# Reshaping a nanobody against riboflavin kinase

Our target is riboflavin kinase from a marine sediment metagenome: MKRVLNLAGHPFSLNGRVTSGAGQGLELGFPTANLDIAPEQALPADGVYATWAYIDGKAFKSMTNVGKRPTFGGSQRTVEVYVLDYHSDLYGCELRIDIMARLRSEGRFDTVDKLKKQITEDIEQGRAILNSRGRN

Our starting nanobody, numbered sequentially along its chain, is: QVQLVESGGGLVQAEGSLRLSCLVSGDYSVTSEWGWYRQAPGKQREFVARIGIFSPPKYADSVRGRFTISKDNSKKTLYLQMGSLQPEDTAVYYCRLDDDGDYWGQGTQVTVSS

Structure prediction before any mutation:
Amino acid sequence: MKRVLNLAGHPFSLNGRVTSGAGQGLELGFPTANLDIAPEQALPADGVYATWAYIDGKAFKSMTNVGKRPTFGGSQRTVEVYVLDYHSDLYGCELRIDIMARLRSEGRFDTVDKLKKQITEDIEQGRAILNSRGRN
Amino acid sequence: QVQLVESGGGLVQAEGSLRLSCLVSGDYSVTSEWGWYRQAPGKQREFVARIGIFSPPKYADSVRGRFTISKDNSKKTLYLQMGSLQPEDTAVYYCRLDDDGDYWGQGTQVTVSS
């Protein structure tokens, strides 16, 4: 996996406040937080990313999905974060997300079981990348 | 191809309850977002509620606390439980599925008498 860098050669970072806390993805066992990202922040391409989430100055491994949700007059980009091994409610927290690697494009899934399997594989791949130091 | 069929509409007295159903068939992703919209005579179609596998239920302010959206993945059915109905809830209610396209049902009429 190659590192994801911004135009200045630094890791690509997003900042946002959690607008939906624990309970998203809960029926799957992967609760996610939706981030409210200011419209002027550049987003990377749609996809699933291995990321570091910074909460109160501490770094946690995370998985971040950048996607789209159609609206009545267009589409809205979405950023959803699953913080690994984190068990507290994130609602209202300010997060910084450092994007380290893109794992895949978003997929279509005809069953919940197939979706769960893919997310489990993403987490395993993301942990391996985030444990690594340096070039992939 | 995705098809949506609403049912459960009808005439109900104020303060009554009604449950709408929307059966979804065809090729869609489980990550799709499901929603209810409504259109009163002479008004624009408006958002009522939405739900998705990664999105908790969200409601328009006008129905919060009175309406409950839910889904049953095994039955491929979206529900809207409507309680404490008022005459201003009178409208045609539409089911929407947001997938790789924007799909709408034909609508079901809800009429609330005083």
């Amino acid at each position: 996996m190659k590192r994801v860098l911004n135009l200045a050669g630094h890791p690509f970072s997003l900042n946002g406040r959690v607008t939906s806390g624990a309970g998203q993805g809960l029926e799957l066992g992967f609760p996610t937080a939706n981030l409210d990202i200011a419209p002027e922040q550049a987003l990377p391409a749609d996809g699933v990313y291995a990321t570091w989430a910074y909460i109160d100055g501490k770094a946690f491994k995370s998985m971040t999905n950048v996607g789209k949700r159609p609206t009545f007059g267009g589409s809205q980009r979405t950023v959803e974060v699953y913080v690994l091994d984190y068990h507290s409610d994130l609602y209202g927290c300010e997060l910084r997300i450092d994007i380290m690697a893109r794992l895949r494009s978003e997929g279509r899934f005809d069953t919940v079981d197939k979706l769960k399997k893919q997310i489990t594989e993403d987490i395993e791949q993301g942990r391996a990348i985030l444990n690594s130091r340096g070039r992939n | 191809q995705v098809q949506l069929v609403e049912s459960g509409g009808g005439l109900v007295q104020a303060e009554g309850s009604l449950r709408l159903s929307c059966l979804v068939s065809g090729d869609y992703s489980v990550t799709s977002e499901w929603g209810w919209y409504r259109q009163a005579p002479g008004k624009q179609r408006e958002f009522v509620a939405r739900i998705g596998i990664f999105s908790p239920p969200k409601y328009a302010d006008s129905v919060r606390g009175r309406f409950t959206i839910s889904k049953d993945n095994s039955k491929k059915t979206l529900y809207l439980q409507m309680g404490s109905l008022q005459p201003e809830d009178t409208a045609v209610y539409y089911c929407r599925l947001d997938d790789d396209g924007d799909y709408w049902g034909q609508g079901t009429q809800v009429t609330v008498s005083s």

Every structure here is computed, and the effect of each substitution is judged from the predicted interface, not measured.

## The CDRs and the target's arginines and leucines

We begin in the binder's CDR3 with D99S and D100Y, and predicted affinity falls sharply. In the starting design, our template, both aspartates form salt bridges with target R108. The candidate has no reliable pose, perhaps because it gives up both negative charges.

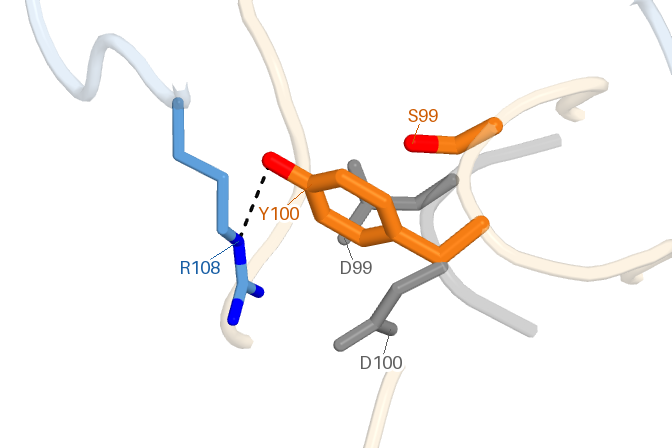
D99S and D100Y beside target R108, with old side chains in gray, new ones in orange and target residues in blue. The close-ups each come from a single predicted structure, whose polar contacts are dashed; only those that persist from model to model count as bonds in the text.

Next come I53N and P56H in CDR2, and the modelled interaction gets much weaker. I53 normally rests on target L28 and L115, and P56 on target Q24. The new placement is uncertain, but a polar asparagine seems a poor partner for leucines.

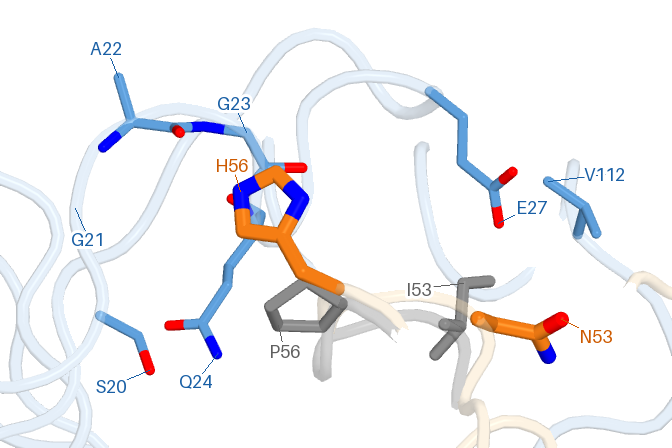
I53N and P56H laid onto the template's pose, near target S20 through Q24, E27 and V112.

With I53H and D99S, computed binding goes far down. This pair alters both the leucine contact and a salt bridge to target R108. No convincing pose emerges, and either change could be responsible.

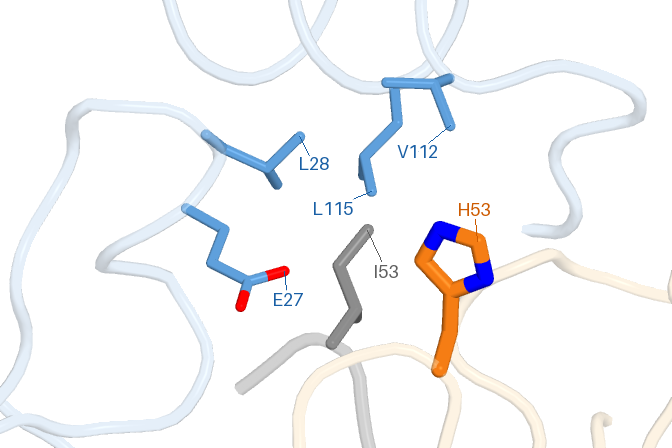
I53H among target E27, L28, V112 and L115.

Now take S29G and F54W: predicted affinity drops steeply. S29 lies against target R108 and hydrogen-bonds to the backbone of target F109, while F54 sits among target G25, L28, L115 and I119. Glycine cannot supply that side-chain bond and tryptophan needs more room, though without a trustworthy pose these explanations remain guesses.

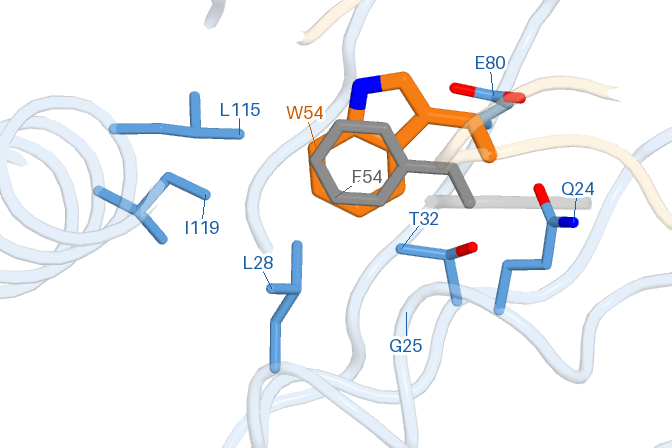
F54W among target G25, L28, T32, L115 and I119.

G52K with D100Y weakens the modelled interaction. Where glycine has no steady contact, K52 hydrogen-bonds to the backbone of target K68. Y100 leans on target R108 but cannot form a salt bridge, and target R69 loses its packing with binder E33 and its hydrogen bond with binder S55. The losses apparently outweigh the gain.

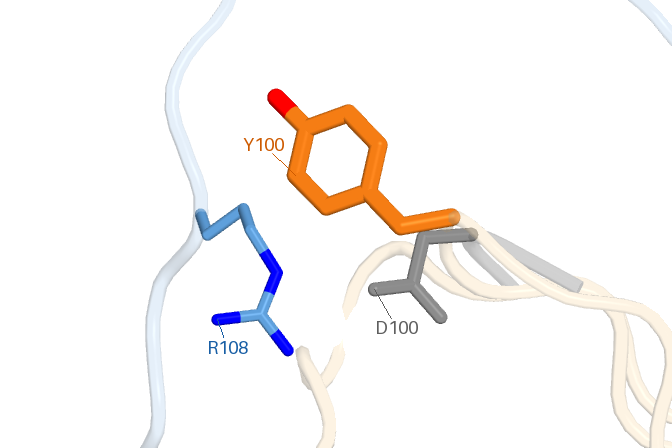
D100Y beside target R108.

For F54N and D99G, computed binding goes down heavily. A small amide replaces the ring in the target's hydrophobic patch, and glycine replaces a charged partner of target R108. Both are plausible costs, but the candidate cannot be placed reliably.

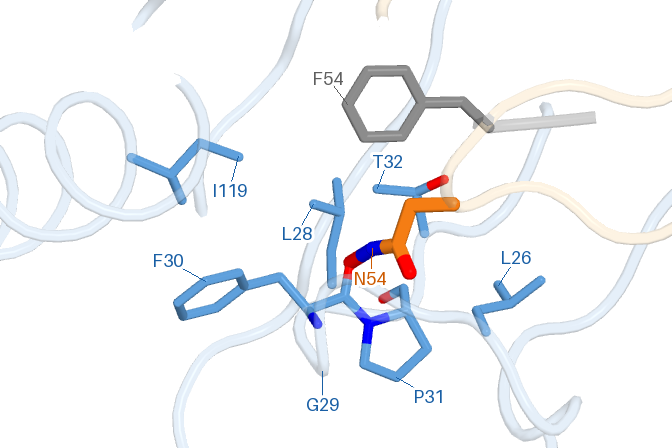
F54N near target L28, F30, T32 and I119.

V30Y and D99Y bring a large fall in predicted affinity. V30 shares a backbone hydrogen bond with target F109 and nestles among target F109, T111, V112 and L115. Tyrosine may be too bulky there, although the pose is unresolved and D99's charge is gone too.

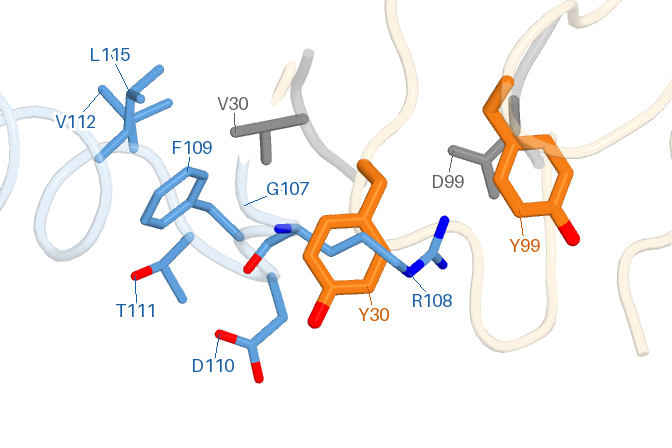
V30Y and D99Y laid onto the template's pose, beside target G107 through V112 and L115.

## Around target R69 and P70

Our next candidate carries E33Y and R50I, and predicted affinity rises. Previously, E33 forms a salt bridge with target R69 while binder R50 holds a like charge close to it. Now Y33 and I50 both pack against target R69 and P70. Easing repulsion and adding nonpolar contact plausibly repay the lost bridge, even though binder S55 loses its hydrogen bond to R69 and binder K58 brings another positive charge near it. This pair enters the template.

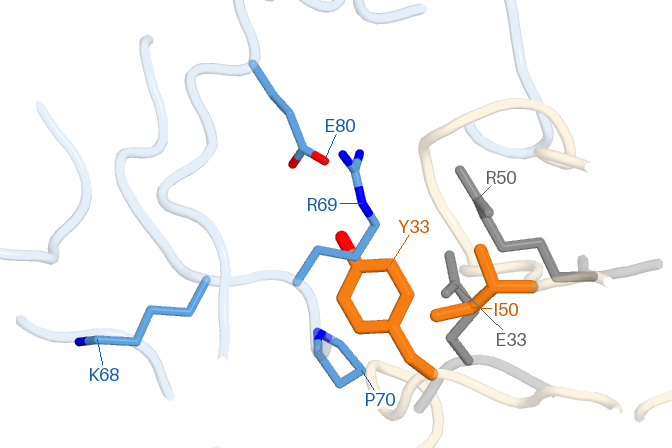
E33Y and R50I facing target K68, R69, P70 and E80.

From there, Y33P with P56D sends computed binding down. P33 keeps contact with target P70 but not R69. D56 trades proline's packing on target S20 for a hydrogen bond to the backbone of target G23, and binder V30 slips off target V112. Proline may cover too little surface at 33, or distort the backbone.

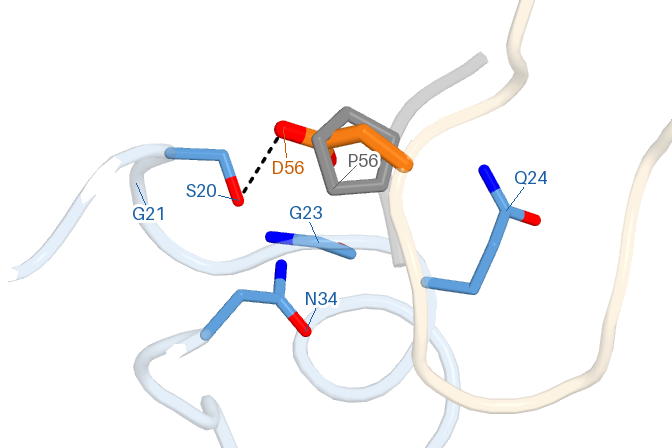
P56D near target S20, G21, G23, Q24 and N34.

With D27F and D98E, the modelled interaction becomes far weaker. In the template, D27 only grazes target R108 and D98 rests on target P70. The candidate has no dependable pose, and those modest contacts do not explain so large a loss.

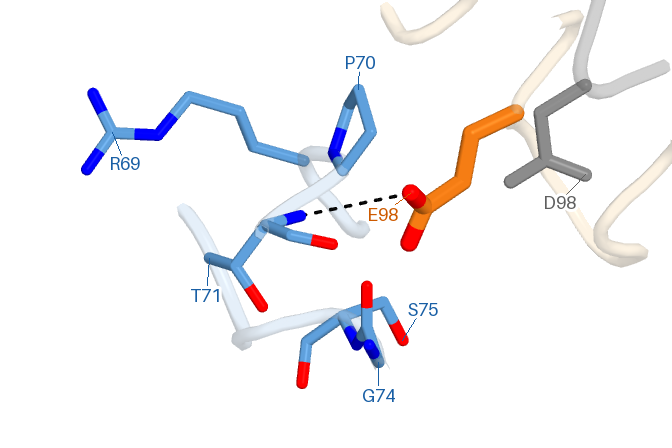
D98E near target R69, P70 and T71.

## CDR2, the target's glycine-rich loop and the flanking contacts

We turn to F54W and D100N, and predicted affinity falls. W54 keeps target I119, reaches target G25, T32 and E80, and makes a backbone hydrogen bond with target G23, but leaves target L28 and L115. Neutral N100 hardly meets target R108. Losing the leucines, the salt bridge or both could account for the result.

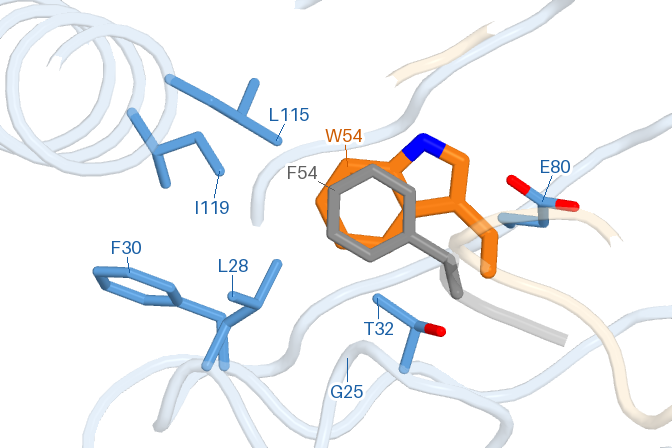
F54W among target G25, L28, T32, E80, L115 and I119.

Combine G52R with P56D, and the modelled interaction gets stronger. Where glycine just brushes target Q24, R52 forms a salt bridge with target E80. D56 exchanges proline's packing on target S20 for hydrogen bonds with target S20, G21 and G23, a stretch whose glycines leave the backbone accessible. The backbones of binder I53 and F54 also gain hydrogen bonds to target Q24 and N34, respectively. Both substitutions join the template. Since P56D also appears in a losing pair, we cannot credit it alone.

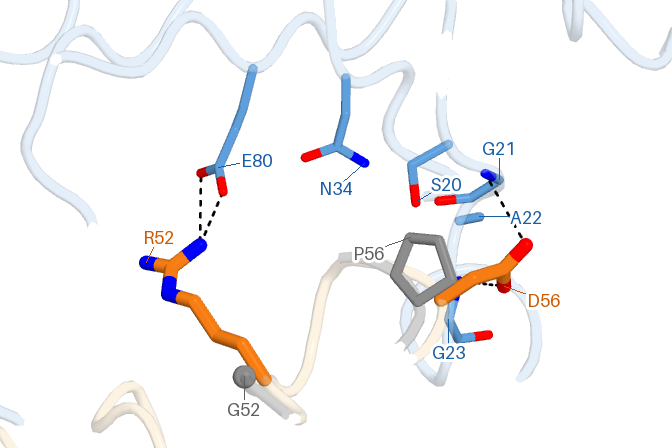
G52R and P56D with target S20 through G23, N34 and E80.

S29Y and R96M take computed binding sharply down. Y29 lies against target R108 and F109 without serine's hydrogen bond, and M96 loses arginine's bond to the backbone of target T71. Binder W104 also leaves target F72. Those polar links may help hold the nanobody in position.

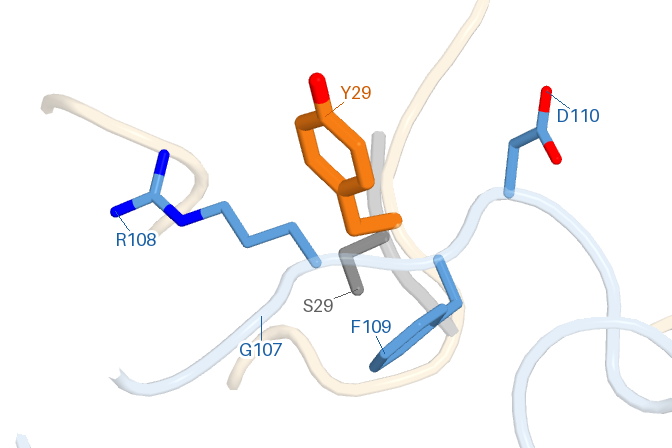
S29Y beside target G107, R108, F109 and D110.

After I50V and D56G, predicted affinity is lower. The shorter valine scarcely reaches target R69 and loses P70. G56 retains only the backbone bond to target G21, and binder I53 and F54 lose their backbone bonds. Both side chains may simply be too small.

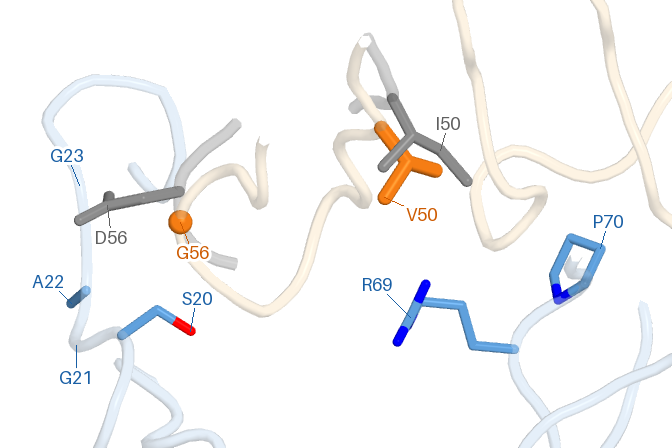
I50V and D56G with target S20 through G23, R69 and P70.

Y33E and D56P restore two starting residues, and the modelled interaction weakens. E33 only skims target R69 and P70, without recovering its original salt bridge. P56 touches target S20, G21 and G23, but proline has neither a backbone NH nor a carboxylate, which probably explains the missing hydrogen bonds.

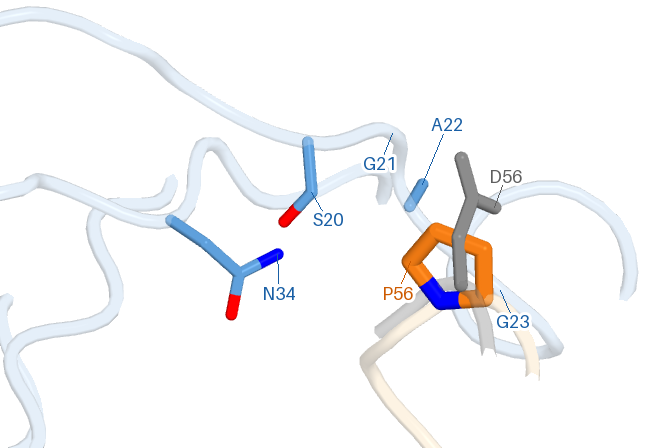
D56P against target S20 through G23 and N34.

Pair Y33E with R52S, and computed binding goes a long way down. E33 packs against target P70 but no longer R69, S52 cannot bridge to target E80, and binder I50 loses P70 as well. Disturbing both neighboring sites may be what makes this so costly.

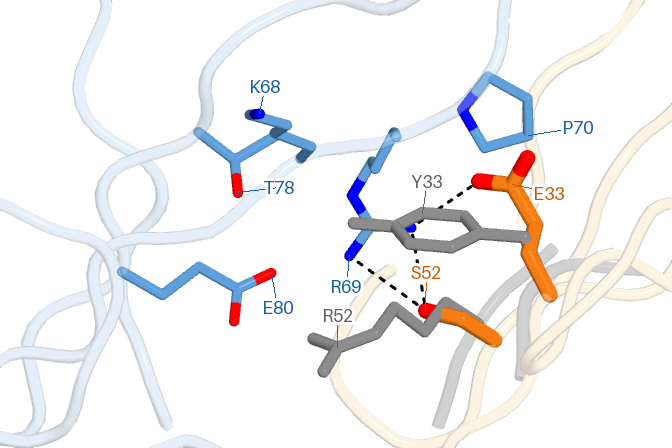
Y33E and R52S near target K68, R69, P70, T78 and E80.

With Y33I and S55I, predicted affinity falls steeply. I55 packs against target T32 and E80, where serine has only glancing contacts nearby. However, I33 makes little contact with target R69, binder I50 leaves target P70, and binder I53 and F54 lose their backbone bonds. The new packing apparently cannot compensate.

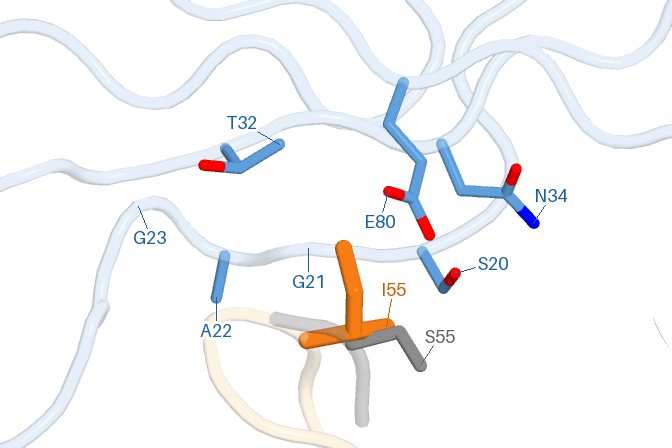
S55I near target S20 through G23, T32, N34 and E80.

## The whole interface

The best design carries E33Y, R50I, G52R and P56D. Its predicted binding is far stronger than the start's, with moderate confidence in the modelled interface.

Its sequence is: QVQLVESGGGLVQAEGSLRLSCLVSGDYSVTSYWGWYRQAPGKQREFVAIIRIFSDPKYADSVRGRFTISKDNSKKTLYLQMGSLQPEDTAVYYCRLDDDGDYWGQGTQVTVSS

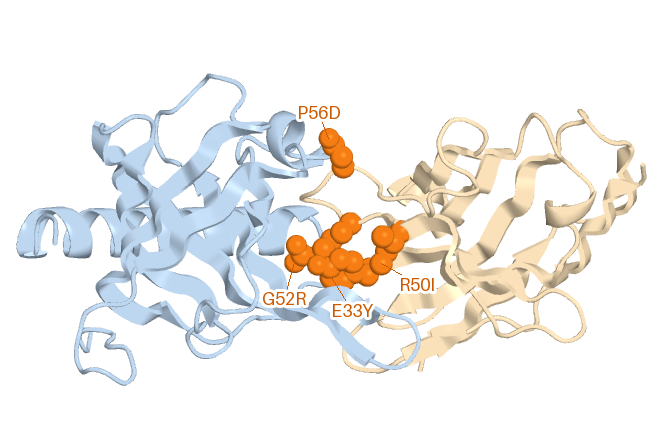
The whole final complex, with the target pale blue, the binder pale orange and side chains that differ from the start as orange spheres.

So what does this target want? Our substitutions come in pairs, so each position's role is an inference. The predictions favor hydrophobic binder residues V30, I53 and F54 against the target's patch of L28, V112, L115 and I119. Over target R69 and P70, they favor aromatic Y33 together with aliphatic I50.

They also favor complementary charges, with binder R52 facing target E80 and binder D99 and D100 facing target R108. Hydrogen bonds to the target's backbone complete the interface, from binder S29, R96 and, along the glycine-rich loop, D56.

What the predictions discourage is extra bulk at binder positions 29, 30 and 54, polar residues at 53 and 54, smaller side chains at 33, 50 and 52, and removing the aspartate at 56, 99 or 100. Here, new packing does not appear to make up for disrupting those contacts.